# Mutating a minibinder against a PqqD family peptide chaperone

The target was the HPr-rel-A system PqqD family peptide chaperone from Sedimenticola, or possibly one domain of it.

Target sequence: MNLNGASLKVSHSAWSLATSGEYHWAQWNDSDEIVLYFTGSGDTFLISYFGYLLLDALKGSPKTAEDLDKLLSASDSIPHDLLPIPKEMIDSHLFHFQKLGLIEL

The binder was a 74-residue minibinder, which began as: SEEEEELAEFYERMVEAIEEGRELRLFKNGKPLPTISSLEQLYEFLKFLKELRREAGGPVRISFKDENTIYIEV

This is the structural model for those sequences.
């Protein structure tokens, strides 16, 4: 149900990388896992390659979950037999990244 | 290579602690895990982290609470 009101439109707002720090990444040798160091918190994160693709796609400009789905789906980064990307997969990653302070509205 | 050193920072801090004879206390979501005081235990911990990340299906946060205490959040 789509309720009319300014507050309900926030759920479709564009996400941005947090401005409080910088992102430094490396892939572990012989692994699909990405190690991320975020200087804003000083924390280290172990994330999936898909999570990395989402954060990388947010460089340059804010994007909605729909924008991210379209970008990743059209790119060479996702094998065709894994399309379509489950919506809940994108939403879950964005939720966790926001709670961790890695992305913001 | 400097960026690689930054990205491996938590590993190097753990190795430094072990080499200095310090025992690393670990907590996962607030609950204690076995401590690390040897490189063999560190290796097993890294294997555990990879499994944990896969099982969680999302990010795993690793924070130093102090020089001898590490928090893992899933």
């Amino acid at each position: 149900m789509n309720l009319n009101g300014a507050s309900l439109k926030v759920s479709h707002s564009a996400w941005s990388l947090a401005t409080s720090g910088e992102y430094h990444w490396a892939q572990w040798n012989d692994s699909d896992e990405i190690v991320l160091y975020f200087t804003g918190s000083g924390d280290t994160f172990l994330i999936s390659y898909f999570g990395y693709l989402l954060l990388d796609a947010l460089k340059g400009s804010p994007k909605t979950a729909e924008d991210l789905d379209k970008l990743l789906s059209a790119s060479d980064s996702i094998p065709h037999d894994l399309l379509p990307i489950p919506k809940e997969m994108i939403d879950s990653h964005l939720f966790h990244f926001q709670k961790l302070g890695l992305i913001e509205l | 290579s400097e960026e690689e050193e930054e990205l491996a920072e938590f590993y190097e801090r753990m190795v430094e602690a072990i080499e200095e004879g310090r025992e690393l206390r670990l907590f996962k979501n607030g609950k204690p895990l076995p401590t690390i005081s040897s490189l063999e235990q560190l290796y097993e911990f890294l294997k555990f982290l990879k499994e944990l990340r896969r099982e969680a299906g999302g990010p795993v946060r690793i924070s130093f609470k102090d020089e001898n205490t590490i928090y893992i959040e899933v």

The site centred on the target strand from Asp43 to Ile47, which paired with the binder's strand 2 through backbone hydrogen bonds. Around it lay the target's Ala26 and Trp28 on another strand, Glu33 in a loop, and His96, Phe97 and Leu100 on a helix.

All structures and outcomes here are computed predictions, and none was tested in an experiment. Each candidate was made from the current lead, initially the starting design, and compared with it. Mutations always refer to the binder.

## F10Y + R53Q

The binder's Phe10, in helix 1, grazed target Trp28 and Thr44. Its Arg53, in helix 2, formed a salt bridge with target Glu33 and lay against Leu46, Ile47 and Ser48.

The candidate ranked far lower and had no reliable pose. Glutamine cannot form the salt bridge, a plausible cause, though the added hydroxyl at position 10 may have contributed.

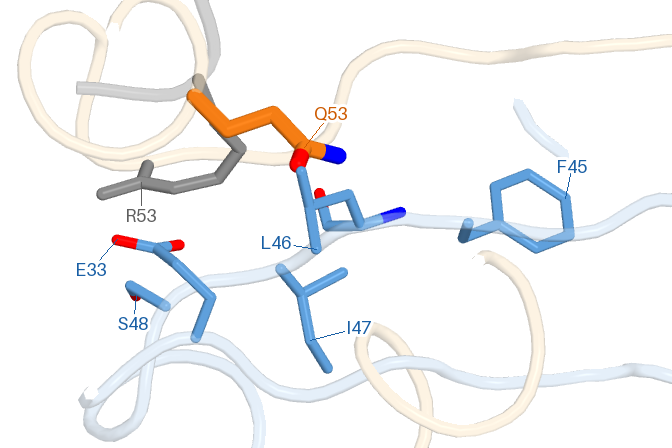
R53Q laid onto the earlier pose, with the old side chain gray, the new one orange, and target Glu33 and Phe45 to Ser48 blue. The close-ups each come from a single predicted structure, whose polar contacts are dashed; a bond that most other predictions lack is treated as absent in the text.

## L49G + R53E

In binder helix 2, Leu49 rested on target Leu46, while Arg53 paired with target Glu33.

Computed binding went down sharply, leaving the binder's placement uncertain. Glycine removes a hydrophobic contact and tends to loosen helices, and glutamate would probably repel Glu33.

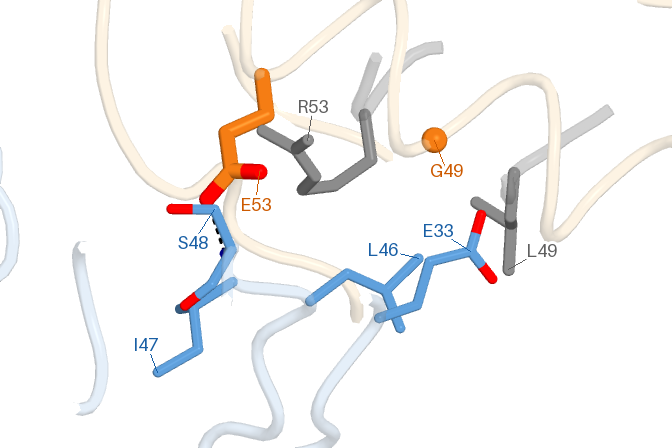
R53E and L49G beside target Glu33, Leu46, Ile47 and Ser48.

## E9Q + I62N

Glu9, in binder helix 1, had no lasting target contact. Ile62, in strand 2, touched target Thr44 and shared a backbone hydrogen bond with it.

The modelled interface deteriorated severely, and no dependable complex emerged. Asparagine is polar and a poor strand former, so it may have unsettled the pairing.

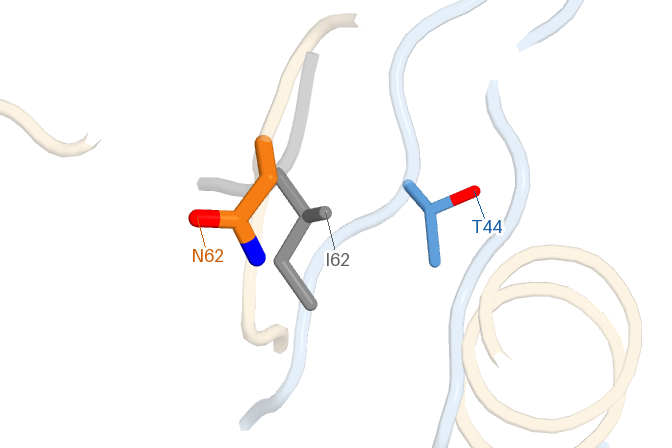
I62N laid onto the earlier pose, next to target Thr44.

## V60T + S63Q

In binder strand 2, Val60 was hydrogen-bonded backbone to backbone with target Leu46, and Ser63 was hydrogen-bonded to target Asp43.

This pair ranked far below the current lead, without a convincing pose. Threonine keeps valine's shape, so its polarity or the longer side chain at 63 may have been responsible.

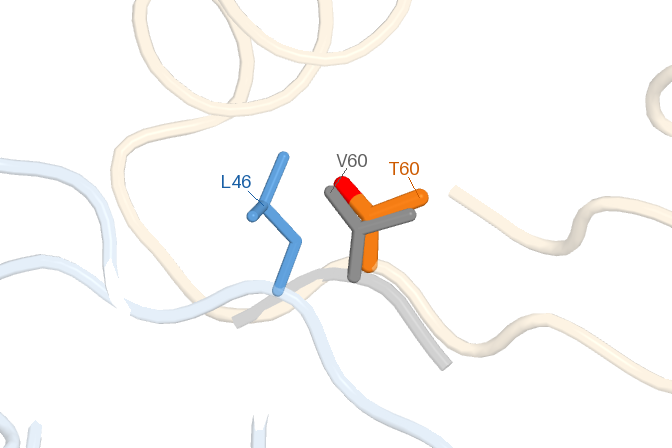
V60T next to target Leu46.

## L49D + S63R

The binder's Leu49 covered target Leu46, and its Ser63 bonded to target Asp43.

Computed binding dropped steeply, and the binder could not be placed reliably. Aspartate would press a charge against a hydrophobic side chain. Arginine, though opposite in charge to Asp43, may have been too long.

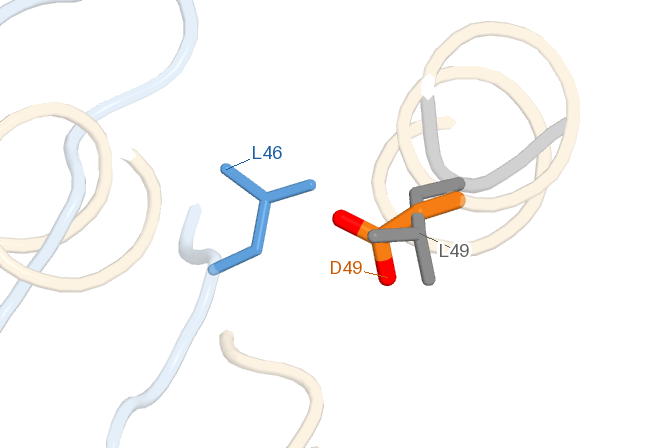
L49D laid onto the earlier pose, near target Leu46.

## F10I + P59N

Binder Phe10 brushed target Trp28 and Thr44, while Pro59, in strand 2, nestled against target His96, Phe97 and Leu100.

The candidate ranked much lower. The binder adopted a different pose in which neither new residue kept steady contact with the target. Losing either ring could have undermined the original arrangement.

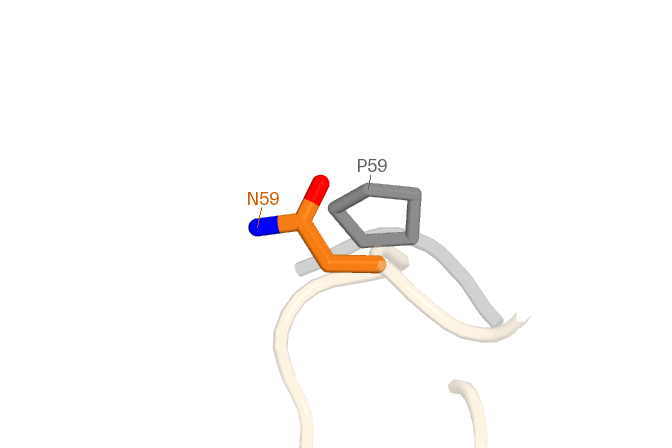
P59N with the old binder laid onto the new pose, and no target residue close enough to draw.

## F10Y + R61K

Arg61, in binder strand 2, lay across target Asp43, Phe45 and Leu100. Binder Phe10 only skimmed target Trp28 and Thr44.

Computed binding went far down, with no trustworthy pose. Lysine preserves the charge, so either arginine's reach and flat guanidinium group mattered or tyrosine fitted poorly, or perhaps both.

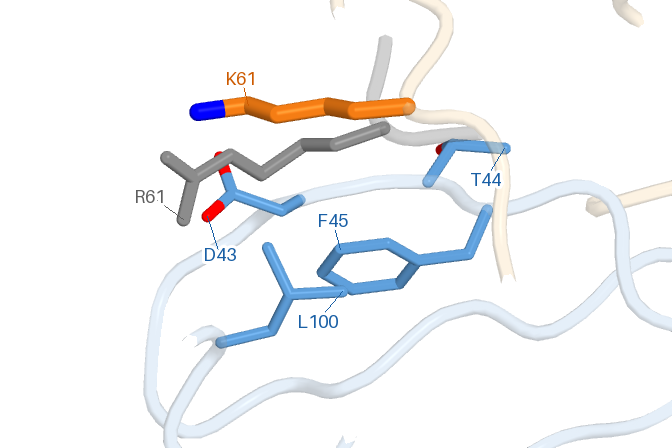
R61K among target Asp43, Thr44, Phe45 and Leu100.

## R53F + S63N

Both binder residues had acidic partners on the target: Glu33 for Arg53, and Asp43 for Ser63.

The modelled interface deteriorated badly, and the pose became uncertain. Phenylalanine offers packing surface but no charge, again suggesting a role for the salt bridge, although S63N could share the blame.

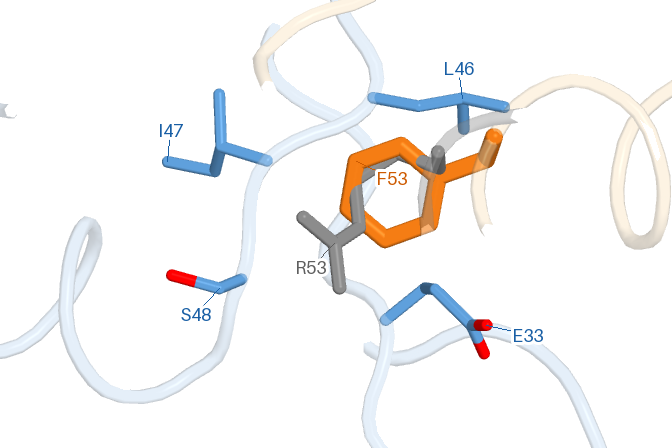
R53F facing target Glu33, Leu46, Ile47 and Ser48.

## E6I + L7F

In binder helix 1, Glu6 lightly touched target His24 and Tyr37, and Leu7 sat against target Ala26.

The ranking was essentially unchanged, and the starting design remained the current lead. Ile6 packed against target His24, Trp25 and Ala26, while Phe7 reached target Trp28 and Val35. This helix seemed tolerant of change, but new contacts did not guarantee a gain.

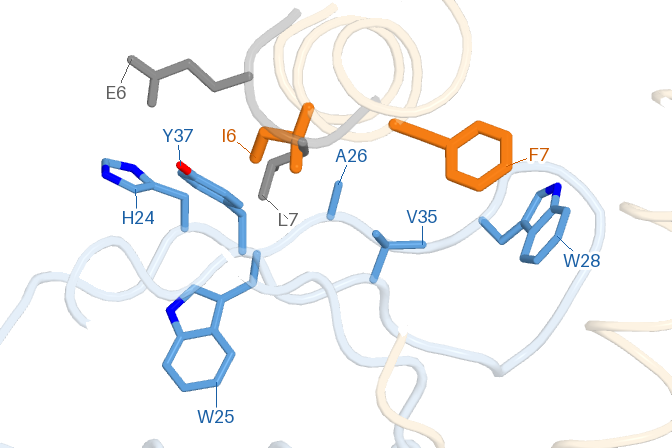
E6I and L7F with target His24, Trp25, Ala26, Trp28, Val35 and Tyr37.

## L7I + R61N

Binder Leu7 contacted target Ala26, and binder Arg61 spanned target Asp43, Phe45 and Leu100.

A large fall in computed binding followed, with no settled pose. Short, neutral asparagine probably could not cover arginine's patch, though the effect of isoleucine was not isolated.

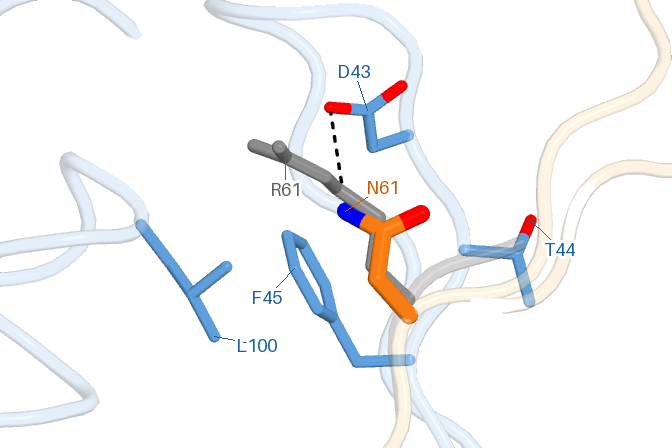
R61N near target Asp43, Thr44, Phe45 and Leu100.

## R53L + I62T

The binder's Arg53 bridged to target Glu33, and its Ile62 paired with target Thr44.

The candidate ranked far lower and lacked a credible pose. Leucine removes a charge and threonine reduces hydrophobic surface, and either loss may have been costly.

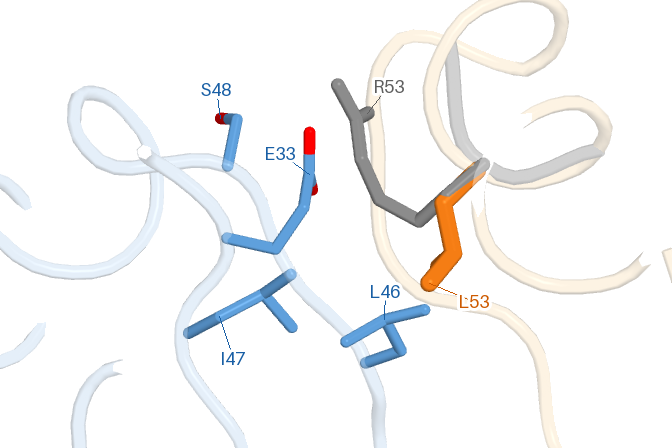
R53L laid onto the earlier pose, by target Glu33, Leu46, Ile47 and Ser48.

## I62F + S63F

The adjacent binder residues Ile62 and Ser63 engaged target Thr44 and Asp43, respectively.

The modelled interface deteriorated greatly, leaving no clear placement. Two bulky rings may have crowded the paired strands, and phenylalanine lacks serine's hydrogen-bonding hydroxyl.

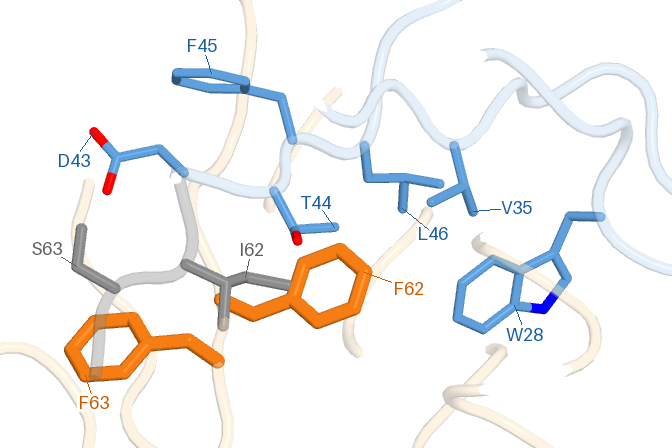
I62F and S63F with target Trp28, Val35 and Asp43 to Leu46.

## L49F + R54K

In binder helix 2, Leu49 met target Leu46, and Arg54 made only glancing contact with target Glu33.

Computed binding went down heavily, and no reliable complex was predicted. Smaller, charged and larger residues at 49 had now all accompanied losses. That suggests a close fit for leucine, although each came with a second mutation.

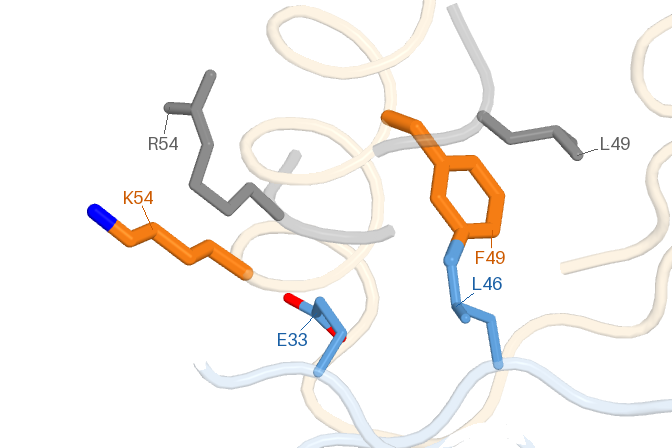
L49F and R54K beside target Glu33 and Leu46.

## L7A + R61H

Binder Leu7 leaned on target Ala26, while binder Arg61 stretched over target Asp43, Phe45 and Leu100.

This candidate ranked far lower, its pose unresolved. Histidine is shorter than arginine and mostly neutral. Together with the lysine and asparagine results, this hinted that position 61 needed arginine itself.

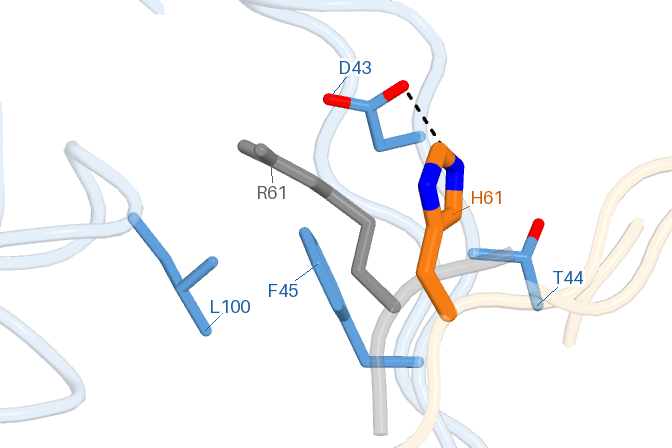
R61H among target Asp43, Thr44, Phe45 and Leu100.

## A8F + K50V

Ala8, in binder helix 1, made no consistent target contact. Lys50, in helix 2, just reached target Asp30 and Ser31.

Computed binding went up, and the candidate became the current lead. Phe8 packed against target Ala26, and Val50 against target Trp28 and Glu33. Binder Glu3 gained contact with target His24, while binder Ser63 lost its hydrogen bond to target Asp43. Hydrophobic packing at underused positions probably helped, though neither mutation can be credited alone.

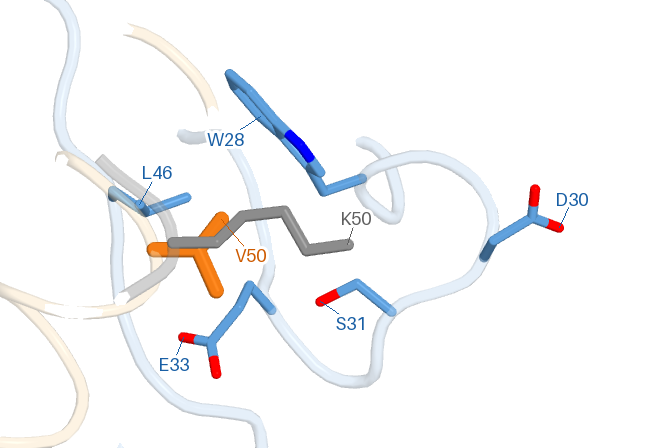
K50V with target Trp28, Asp30, Ser31, Glu33 and Leu46.

## L46K + I62L

The binder's own Leu46, in helix 2, lay against target Trp28, and its Ile62 paired with target Thr44.

The modelled interface deteriorated, so the current lead stayed. Both new residues kept those contacts, and binder Leu7 gained one with target Ala26. However, binder Glu6, Phe10 and Arg61 lost their packing against target Tyr37, Trp28 and Leu100, respectively. A charge beside tryptophan, or altered branching at 62, may have shifted the fit.

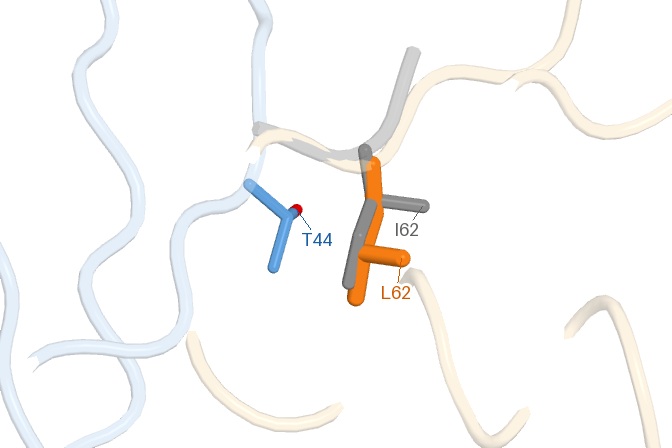
I62L next to target Thr44.

## V50M + R53Y

Binder Val50 touched target Trp28 and Glu33, and binder Arg53 still held its salt bridge to Glu33.

The pair ranked far lower, with no dependable pose. Like every earlier replacement of Arg53, tyrosine removed the positive charge, a likely cause. The longer methionine may also have interfered.

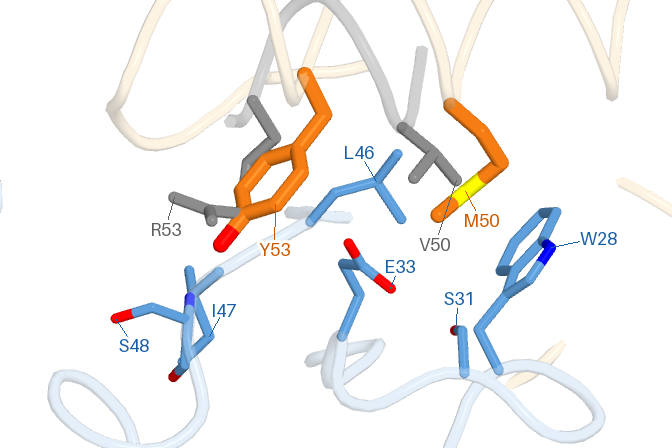
R53Y and V50M near target Trp28, Ser31, Glu33 and Leu46 to Ser48.

## R54H + P59G

In the current lead, Arg54 formed a salt bridge with target Glu33, and Pro59 sat against target His96, Phe97 and Leu100.

The modelled interface improved, and both mutations were carried forward. His54 hydrogen-bonded to target Glu33, and the Gly59 backbone to target His96. Hydrogen bonds also appeared between the backbones of binder Gly58 and target Ser48, from binder Arg61 to the target Leu100 backbone, and from binder Ser63 to target Asp43. Binder Arg53 lost its packing against Glu33. Glycine's flexibility may have let the strand settle, but the histidine could also have contributed.

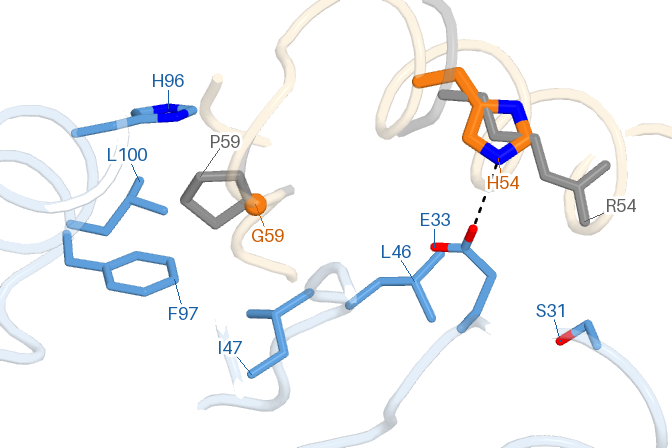
P59G and R54H with target residues including Glu33, His96, Phe97 and Leu100.

## L7A + G59P

Binder Leu7 now contacted target His24, Trp25, Val35 and Leu36, and the backbone of binder Gly59 bonded to target His96.

The candidate ranked higher and became the current lead. Ala7 fitted against target His24, Trp25 and Ala26, and Pro59 regained target His96, Phe97 and Leu100. Binder Glu3 hydrogen-bonded to target His24 and the Trp25 backbone, and binder Glu4 reached target Ala26. Binder Glu6 lost its hydrogen bond to target His24 and its contact with Tyr37, and binder Val50 left target Glu33.

A small residue at 7 may have seated helix 1 better, though the restored proline could share the credit. L7A had earlier accompanied a large loss, perhaps because of R61H or the different surrounding sequence.

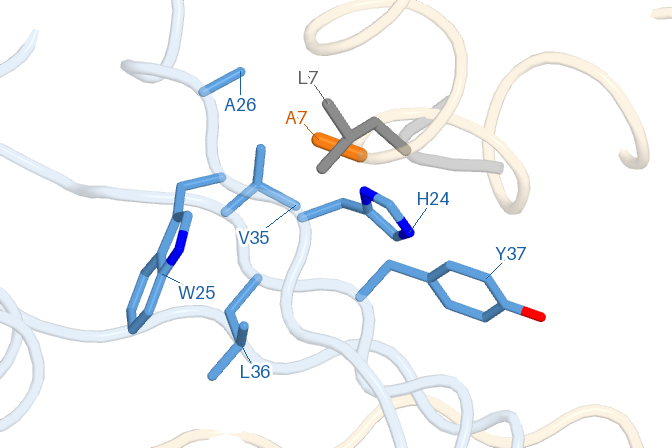
L7A with target His24 to Ala26 and Val35 to Tyr37.

## The design with L7A + A8F + K50V + R54H

This lead was the best overall, and its predicted interface was confident. It ranked far higher than the starting design.

Final sequence: SEEEEEAFEFYERMVEAIEEGRELRLFKNGKPLPTISSLEQLYEFLKFLVELRHEAGGPVRISFKDENTIYIEV

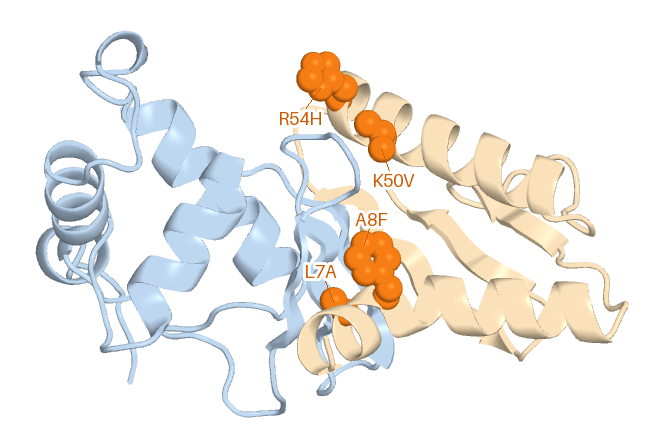
The whole final complex, with the target pale blue, the binder pale orange and side chains that differ from the start as orange spheres.

## What this target wants from a binder

The predictions favored a binder strand paired with target Thr44 and Leu46 through the hydrophobic, beta-branched Ile62 and Val60. Around it, they favored binder Arg53 for the salt bridge to target Glu33, Arg61 across target Asp43, Phe45 and Leu100, a small polar Ser63 by target Asp43, and Leu49 against target Leu46. At binder position 59, proline suited the target's helical patch, though glycine also appeared in an improved design.

Modelled gains came around this core. The best design placed a small Ala7 against target His24 to Ala26, used Glu3 for nearby hydrogen bonds, and gathered its hydrophobic Phe8, Phe10, Leu46 and Val50 around target Trp28.

The predictions disfavored replacing binder Arg53, Arg61 or Leu49, putting polar residues at 60 or 62, and enlarging Ser63. Because mutations always came in pairs, these preferences are inferred from patterns across candidates.